The target is an ABC-type polar-amino-acid transporter.

Target sequence: MTHTTPADTVAHTTDETQGFGAKAYLGDVLIAVEGLRKSFGELEVLKGINLTVAKGEVVTLIGASGSGKSTLLRCLNLLEEPDEGNVWFQGNNLTDSRCDVNALRQHIGMVFQGFNLFNNMDVLANCTLAPVLLKKASNDEAEALAMKHLTSVGLADFAHADVSRLSGGQKQRVAIARALCMDPEIMLFDEPTSALDPEIVGEVLDVMKSLAHDGMTMMVVTHEMDFARTVSDRVVFMDQGVICEEGSPEQIFGNPTHARTREFLARYLEA

Starting binder sequence: MSEKMTLLERLRAFHRLQNRKDEYKDNDEIKRLMKKLFKLIADYLLNPEPMTEDEFDKKVKEQFNELLEKVEEYEAQ

Modelled complex:
Amino acid sequence: MTHTTPADTVAHTTDETQGFGAKAYLGDVLIAVEGLRKSFGELEVLKGINLTVAKGEVVTLIGASGSGKSTLLRCLNLLEEPDEGNVWFQGNNLTDSRCDVNALRQHIGMVFQGFNLFNNMDVLANCTLAPVLLKKASNDEAEALAMKHLTSVGLADFAHADVSRLSGGQKQRVAIARALCMDPEIMLFDEPTSALDPEIVGEVLDVMKSLAHDGMTMMVVTHEMDFARTVSDRVVFMDQGVICEEGSPEQIFGNPTHARTREFLARYLEA
Amino acid sequence: MSEKMTLLERLRAFHRLQNRKDEYKDNDEIKRLMKKLFKLIADYLLNPEPMTEDEFDKKVKEQFNELLEKVEEYEAQ
Repeated sequence: MTHTTPADTVAHTTDETQGFGAKAYLGDVLIAVEGLRKSFGELEVLKGINLTVAKGEVVTLIGASGSGKSTLLRCLNLLEEPDEGNVWFQGNNLTDSRCDVNALRQHIGMVFQGFNLFNNMDVLANCTLAPVLLKKASNDEAEALAMKHLTSVGLADFAHADVSRLSGGQKQRVAIARALCMDPEIMLFDEPTSALDPEIVGEVLDVMKSLAHDGMTMMVVTHEMDFARTVSDRVVFMDQGVICEEGSPEQIFGNPTHARTREFLARYLEA
Repeated sequence: MSEKMTLLERLRAFHRLQNRKDEYKDNDEIKRLMKKLFKLIADYLLNPEPMTEDEFDKKVKEQFNELLEKVEEYEAQ
């Protein structure tokens, strides 16, 4: 099947003579961040961040602990409110006090290091609650959608299971399925595997890779460098509250240009 | 009344009450309480991390009980 564009050459990537090595044809911008600053008391964590995310793009944030990666990610859905700057989502300014943030947040899925599941509900109820309560889905519609997404993460047989008895890898796959039940435009992942035993990290990473392959827009904070290298369209290195360098995985991992980027990657690759 | 309900039962009861919201369109206090509880639920379901499940359960119980009291008073008129 071929993807067709308007009568010109926009959105296709194989013609080097049109500057496709530049970012001019990245598709529709889904998120734009402008001059974003955030402090906690006297500690300035974000020091003027500028970043865009295109629809269908997989962007990975890397950097040392305390670099601001998770704070930036959380500003994108206003879980953290920035002190300055703007966050735009589909042309809507989420940072404008007149914005109905919860109407827009329904399109932004969020997966945390903690699972944030309701421990007194089964797996199916965890997945159906938000569609029923927030999007007016019928119970039958919400259950059908939940079973579809639970199947896609390999947990259909666990629909009626007690959440408290699931492994961490299973809990995180439930959290992903729950987020998908809201039919999000973008998935934000905040260190989704950092609390998991190494032998089960792959279960969660495989689900994330499948979402990326299916064209989900994703922004991922992770220290899983193989995921960043092999799945991302763009890698963003942050240090001390600024973006130091960004580019393709090939450029960032193969030929980093900033001293701080090289220092960071040397530590992780040697470890 | 709702003291024996689980969190899930209370959320479902609130959902059923919201489906009847037009019955209360002339009562500003009921409308305000419905909007307040809906906001609490939406905030938590979309972005839960600032609040624990136990804190959420407690707040939902308190706000749902207040809403239910006003609805029962209105329906008794």

Every structure and every effect on binding described here is a computed prediction, not a measurement.

With valine in place of Leu8, leucine in place of Ala42, leucine in place of Pro50 and valine in place of Phe56, the binder is predicted to rank far below its parent sequence, the starting design. In the parent, Leu8, Pro50 and Phe56 rest against the target's Met121, Leu79 and Phe118 respectively, while Ala42 grazes its Asn102 and Leu134. The mutant cannot be placed reliably on the target, so the loss cannot be traced to any one swap.

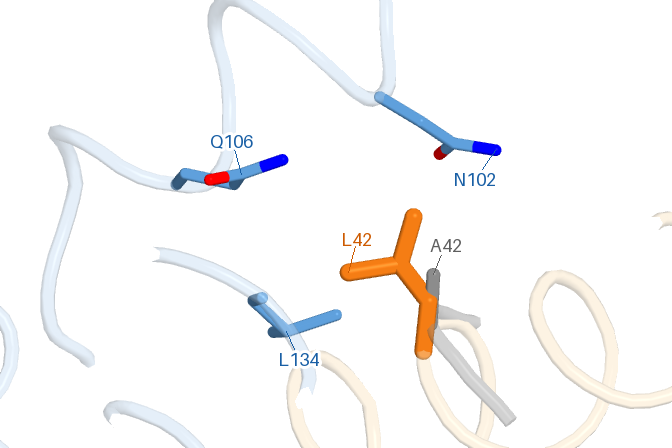
Leucine in place of Ala42 near the target's Asn102, Gln106 and Leu134, with the old side chain gray, the new one orange and target residues blue. Each close-up shows one of several predicted models, with close polar atoms joined by dashes; the text goes by what most predictions agree on, which may be fewer bonds.

Valine in place of Leu46, in the binder's second helix, is likely detrimental to binding. Leucine lies against the target's Asn102, Arg105, Gln106 and Leu134, whereas valine reaches only Arg105. The binder's neighboring Leu45 and Asn47 also lose contact with the target's Leu133 and Arg105, respectively. The shorter side chain probably leaves this site underfilled, and leucine stays.

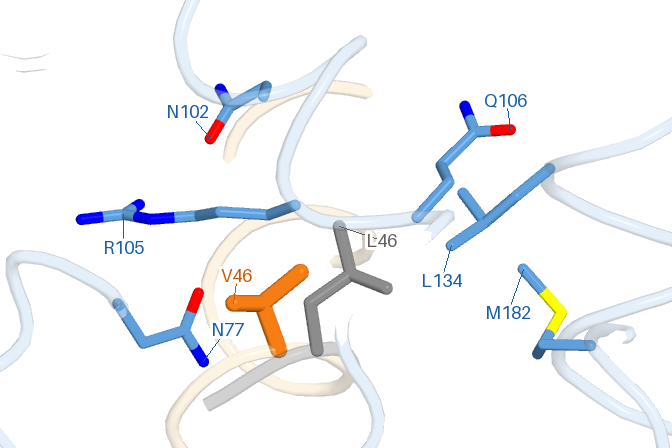
Valine in place of Leu46, with the target's Asn102, Arg105, Gln106 and Leu134.

Set against the parent sequence, the mutant with serine in place of Pro50 shows superior predicted binding. Proline, in the loop after the second helix, touches the target's Leu79, while serine makes no lasting contact. The contacts do not explain the gain, though a less constrained loop might settle more comfortably. This mutant becomes the parent sequence.

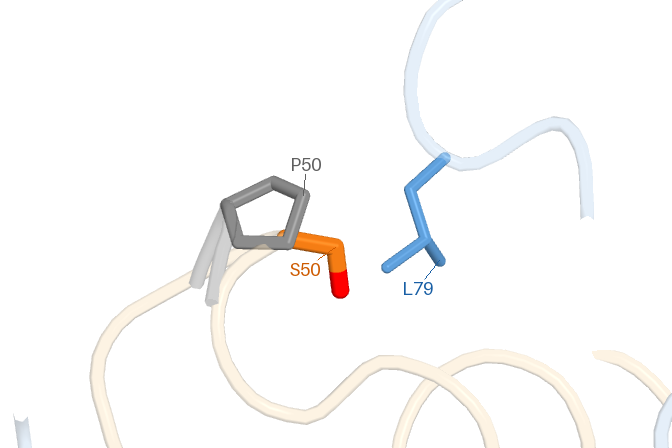
Serine in place of Pro50, near the target's Leu79.

Introducing lysine in place of Ser2, aspartate in place of His15, lysine in place of Asp43 and isoleucine in place of Leu45 decreases the binder's predicted affinity. Position 2 stays clear of the target. Asp15 trades histidine's packing against the target's Val132 and Leu133 for a salt bridge and a backbone hydrogen bond with Lys135. Lys43 loses the hydrogen bond to the target's Asn102, and Ile45 keeps the target's Phe118 and Ala130 but gives up Leu133 and Leu134. These losses may outweigh the new polar contacts, and the swaps are dropped.

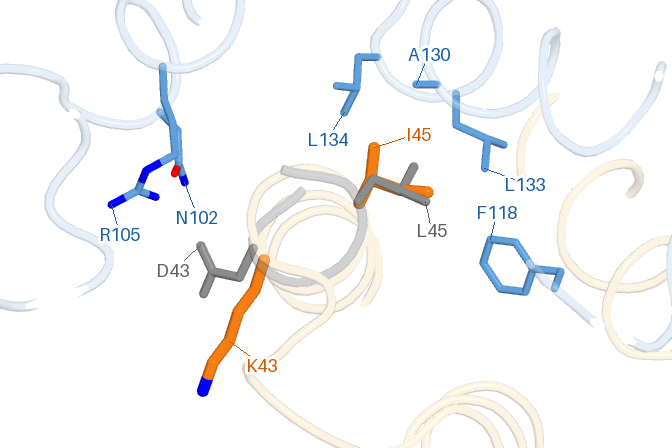
Isoleucine in place of Leu45 and lysine in place of Asp43, with the target's Asn102, Phe118, Ala130, Leu133 and Leu134.

For modelled binding, glutamine in place of Glu53 is inconsequential. Both side chains lie against the target's Phe118 from the third helix, and the hydrogen bond to the target's backbone moves from Asn119 to Leu117. The binder's Leu45 also slips off the target's Leu133. A negative charge seems unnecessary here, and the parent sequence is retained.

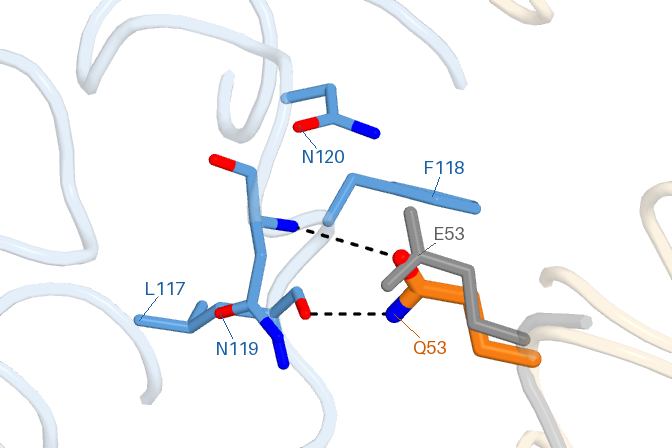
Glutamine in place of Glu53, with the target's Leu117, Phe118 and Asn119.

With isoleucine in place of Leu8, glutamine in place of Lys39, arginine in place of Ala42 and phenylalanine in place of Glu53, the binder likely ranks far below the parent sequence. Ile8 keeps the target's Met121 but exchanges Leu129 for Phe118, while the nearby Leu7 and Leu11 lose their hold on the target's Met121 and Leu129, respectively. Gln39 loses a faint contact with the target's Asn102, Arg42 presses against Asn102 and Leu134, and Phe53 cannot make glutamate's hydrogen bond. Disturbed packing along the first helix is one plausible cause, and none of these swaps is kept.

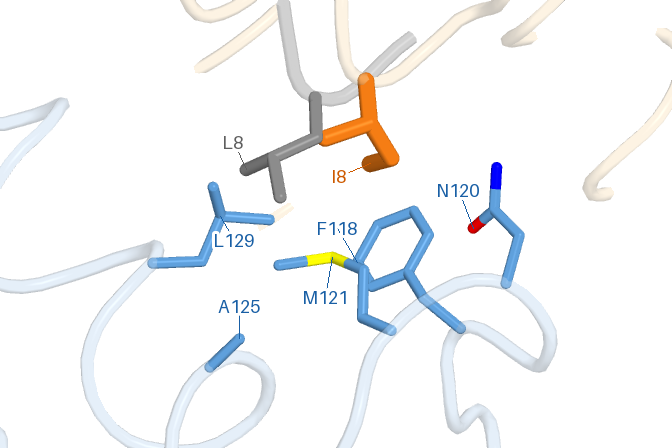
Isoleucine in place of Leu8, with the target's Phe118, Met121 and Leu129.

The combination of asparagine in place of His15, glutamate in place of Lys21, phenylalanine in place of Leu45 and glutamine in place of Glu53 is likely beneficial for binding. Asn15 keeps the target's Val132 but lets go of Leu133. Glu21 forms a salt bridge with the target's Lys135, where lysine had no lasting partner. Phe45 trades the target's Leu134 for Leu129 while holding Phe118, Ala130 and Leu133, and Gln53 again bonds to the backbone of the target's Leu117. The binder's Leu8 also gains the target's Ala125, and its Gln18 engages Lys135 and the Leu133 backbone.

An aromatic ring on a hydrophobic patch and an acid facing a lysine both make chemical sense, but neither is tested alone. All four swaps enter the parent sequence.

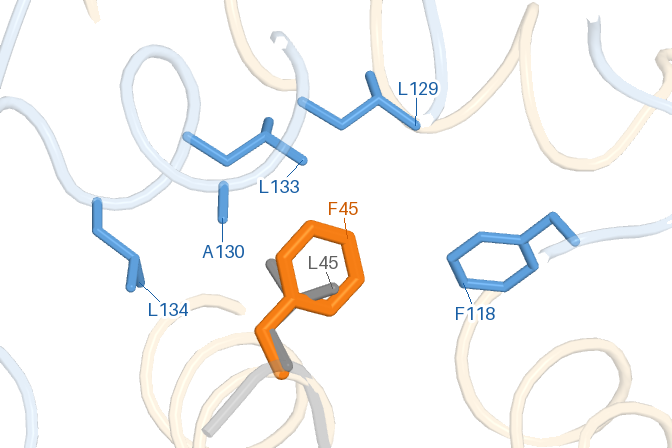
Phenylalanine in place of Leu45, with the target's Phe118, Leu129, Ala130, Leu133 and Leu134.

When the mutant with phenylalanine in place of Leu8 is compared with this parent, its computed binding is far inferior. The ring meets the same target residues as leucine, Met121, Ala125 and Leu129, but the binder's Asn15 loses the target's Val132. The contacts explain little of so large a drop. The site may be particular about shape, with the ring nudging the first helix out of place. Leucine stays.

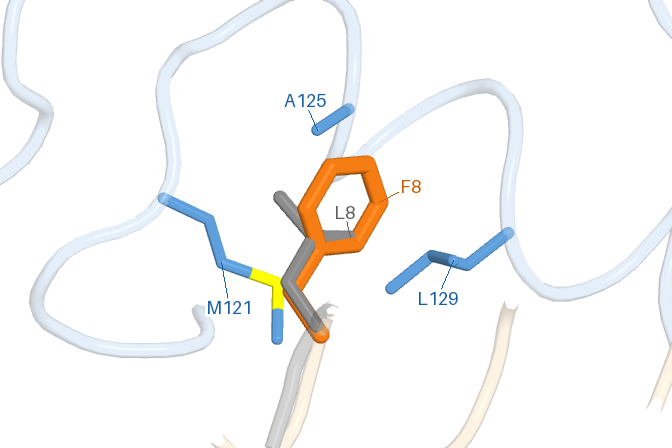
Phenylalanine in place of Leu8, with the target's Met121, Ala125 and Leu129.

Introducing phenylalanine in place of Leu8 together with serine in place of Ala42, glutamine in place of Pro48 and aspartate in place of Glu49 sharply decreases predicted affinity. Positions 8 and 42 keep their partners. In the loop, Gln48 holds the target's Phe112 but loses Asn116, and the shorter Asp49 loses both the salt bridge to the target's Arg74 and the contact with Phe112. Since Phe8 alone causes a large drop, the cost of the loop swaps is uncertain. The mutant is set aside.

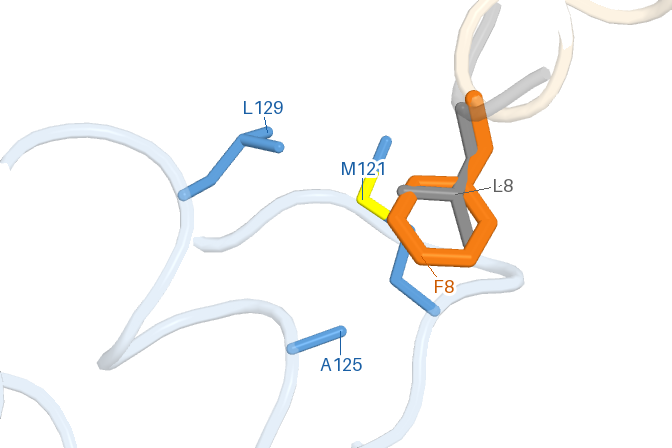
Phenylalanine in place of Leu8, beside the target's Met121, Ala125 and Leu129.

Tyrosine in place of Leu68 makes no appreciable difference to predicted binding. Neither residue has a lasting contact with the target from this part of the third helix, which probably explains the tolerance. The parent sequence stands.

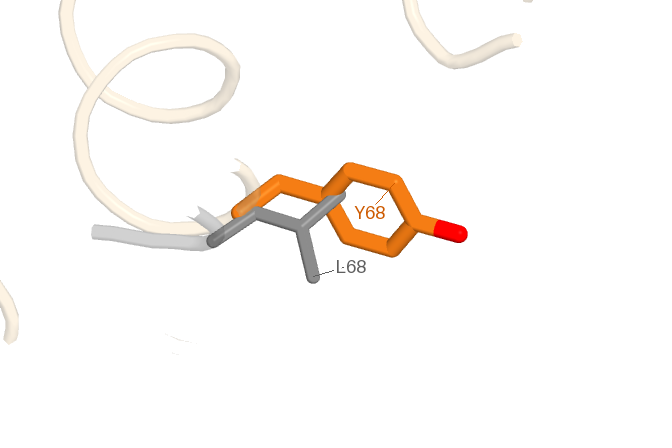
Tyrosine in place of Leu68, with no target residue near enough to draw.

With valine in place of Leu11, methionine in place of Arg12, methionine in place of Phe14 and tryptophan in place of Glu21, the binder is expected to rank far below the parent sequence. All four lie in the first helix. In the parent, Leu11 leans on the target's Leu133, Arg12 and Phe14 brush Ala125 and Leu133 respectively, and Glu21 pairs with Lys135. The mutant has no dependable bound structure and is dropped. A shorter side chain at 11 and the missing charge at 21 could both contribute.

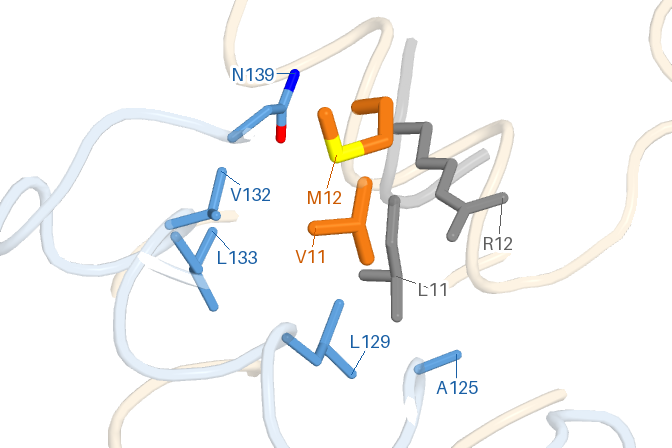
Valine in place of Leu11 and methionine in place of Arg12, near the target's Ala125, Leu129 and Leu133.

Together, isoleucine in place of Phe45, threonine in place of Asn47, glutamate in place of Gln53 and aspartate in place of Asn65 are likely very detrimental to binding. Ile45 retains only the target's Ala130, losing Phe118, Leu129 and Leu133, and the binder's Leu8 also loses Leu129. Thr47 shifts from the target's Leu79 to Arg105, Glu53 lacks the bond to the target's Leu117, and position 65 stays out of contact. As in the earlier Ile45 mutant, a side chain branched close to the backbone seems to cover this patch poorly, although neither mutant isolates it. The parent is unchanged.

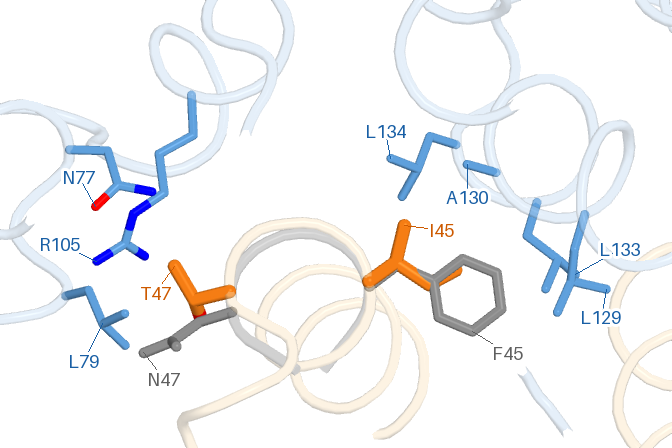
Isoleucine in place of Phe45 and threonine in place of Asn47, with the target's Leu79, Arg105, Leu129, Ala130 and Leu133.

The mutant with valine in place of Lys31 is indistinguishable from the parent sequence in computed binding. This second-helix position does not engage the target with either side chain, so its charge appears to matter little. Lysine is retained.

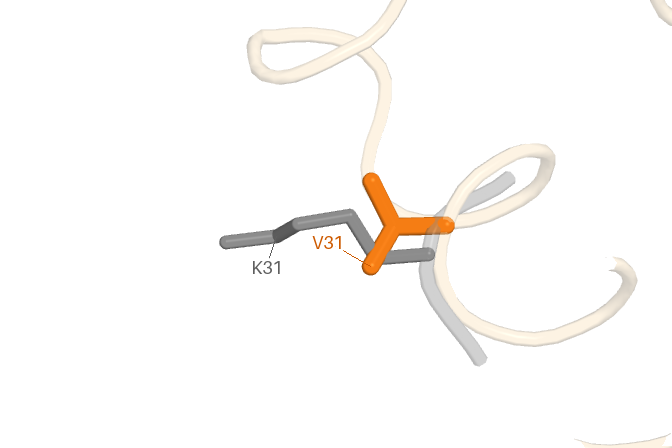
Valine in place of Lys31, with no target residue within drawing range.

Introducing aspartate in place of Asn15, lysine in place of Asp43, glutamate in place of Gln53 and aspartate in place of Asn65 greatly decreases predicted affinity. Asp15 keeps the target's Val132 and forms a salt bridge with Lys135, to which the binder's Asn19 now also bonds, but Glu21 loses its own bridge to that lysine. Lys43 and Glu53 give up hydrogen bonds to the target's Asn102 and Leu117, and Asp65 makes no lasting contact. The new salt bridge apparently just replaces the old one while other bonds are lost. These swaps are discarded.

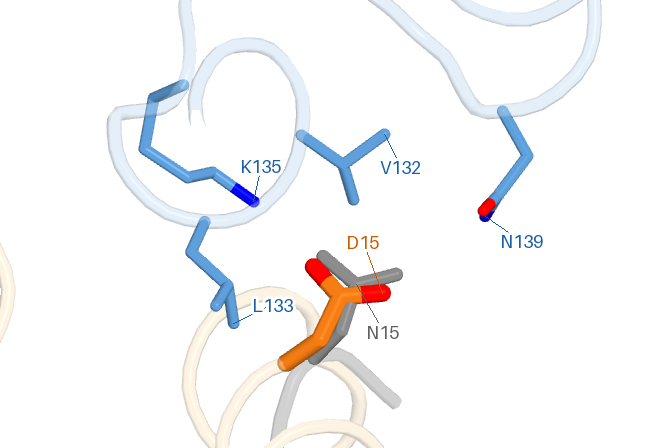
Aspartate in place of Asn15, with the target's Val132, Leu133 and Lys135.

For predicted binding, phenylalanine in place of Tyr74 is of no consequence. Neither ring engages the target from the end of the third helix, so the hydroxyl seems dispensable. The binder's Gln18 stops packing against the target's Lys135 at no evident cost, and the parent sequence is kept.

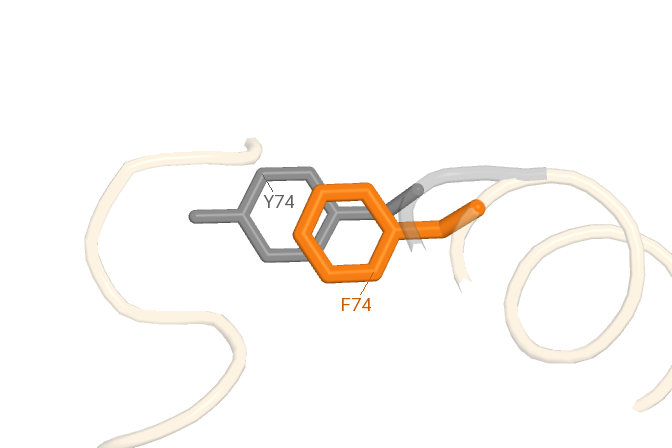
Phenylalanine in place of Tyr74, with no target residue close enough to show.

With isoleucine in place of Leu7, arginine in place of Leu8, phenylalanine in place of Leu11 and methionine in place of Tyr44, the binder likely ranks far below the parent sequence. Ile7 loses the target's Phe118 and only skims Asn120 and Met121. Arg8 leaves the hydrophobic site and merely grazes the target's Asp122 and Ala125. Phe11 spreads onto the target's Met121 and Leu129, and Met44 keeps tyrosine's contact with the target's Phe118. The binder's Asp57 gains a hydrogen bond to the target's Asn120, but Glu21 and Asp43 lose their bonds to Lys135 and Asn102. A charged side chain at a nonpolar site is a plausible culprit, and the mutant is not kept.

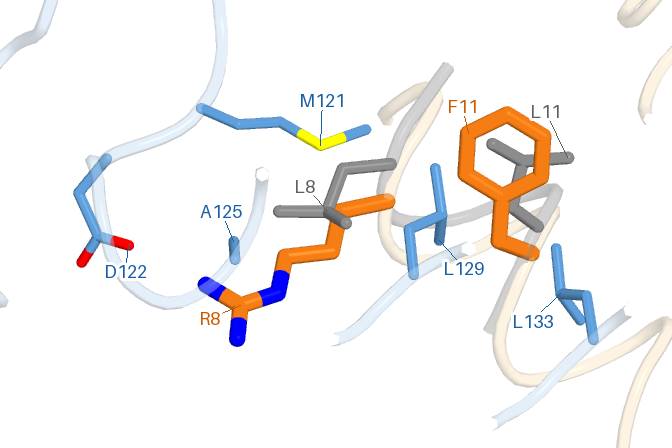
Arginine in place of Leu8 and phenylalanine in place of Leu11, with the target's Met121, Asp122, Ala125, Leu129 and Leu133.

The best design overall carries Asn15, Glu21, Phe45, Ser50 and Gln53. It is predicted to bind far better than the starting design, through a confidently modelled interface.

Final binder sequence: MSEKMTLLERLRAFNRLQNREDEYKDNDEIKRLMKKLFKLIADYFLNPESMTQDEFDKKVKEQFNELLEKVEEYEAQ

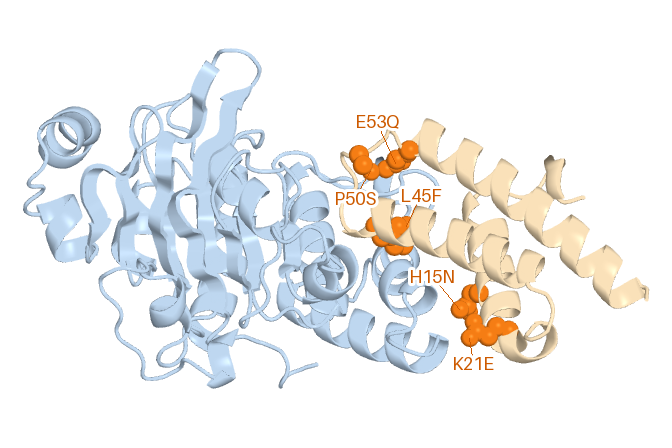
The whole final complex, with the target pale blue, the binder pale orange and the side chains that differ from the start as orange spheres.

The predictions favor a binder that covers the target's hydrophobic surface, from Phe118 and Met121 to Leu133 and Leu134, with closely fitting side chains. The clearest cases are the binder's Leu8, where phenylalanine alone is very costly, and Leu46, where valine alone is harmful. The binder's Leu7, Leu11, Phe38, Ile41, Tyr44, Phe45 and Phe56 complete this nonpolar face, though their separate contributions are untested.

Around that face, the favored design pairs Glu21 with the target's Lys135, Glu49 with its Arg74 and Asp43 with its Asn102. Serine is preferred to proline at binder position 50, glutamine and glutamate perform alike at 53 when compared directly, and positions 31, 68 and 74 tolerate the swaps tried. The predictions argue against replacing Leu8 or shortening Leu46 and, on the weaker evidence of combined swaps, against isoleucine at 45 or aspartate at 15 together with lysine at 43.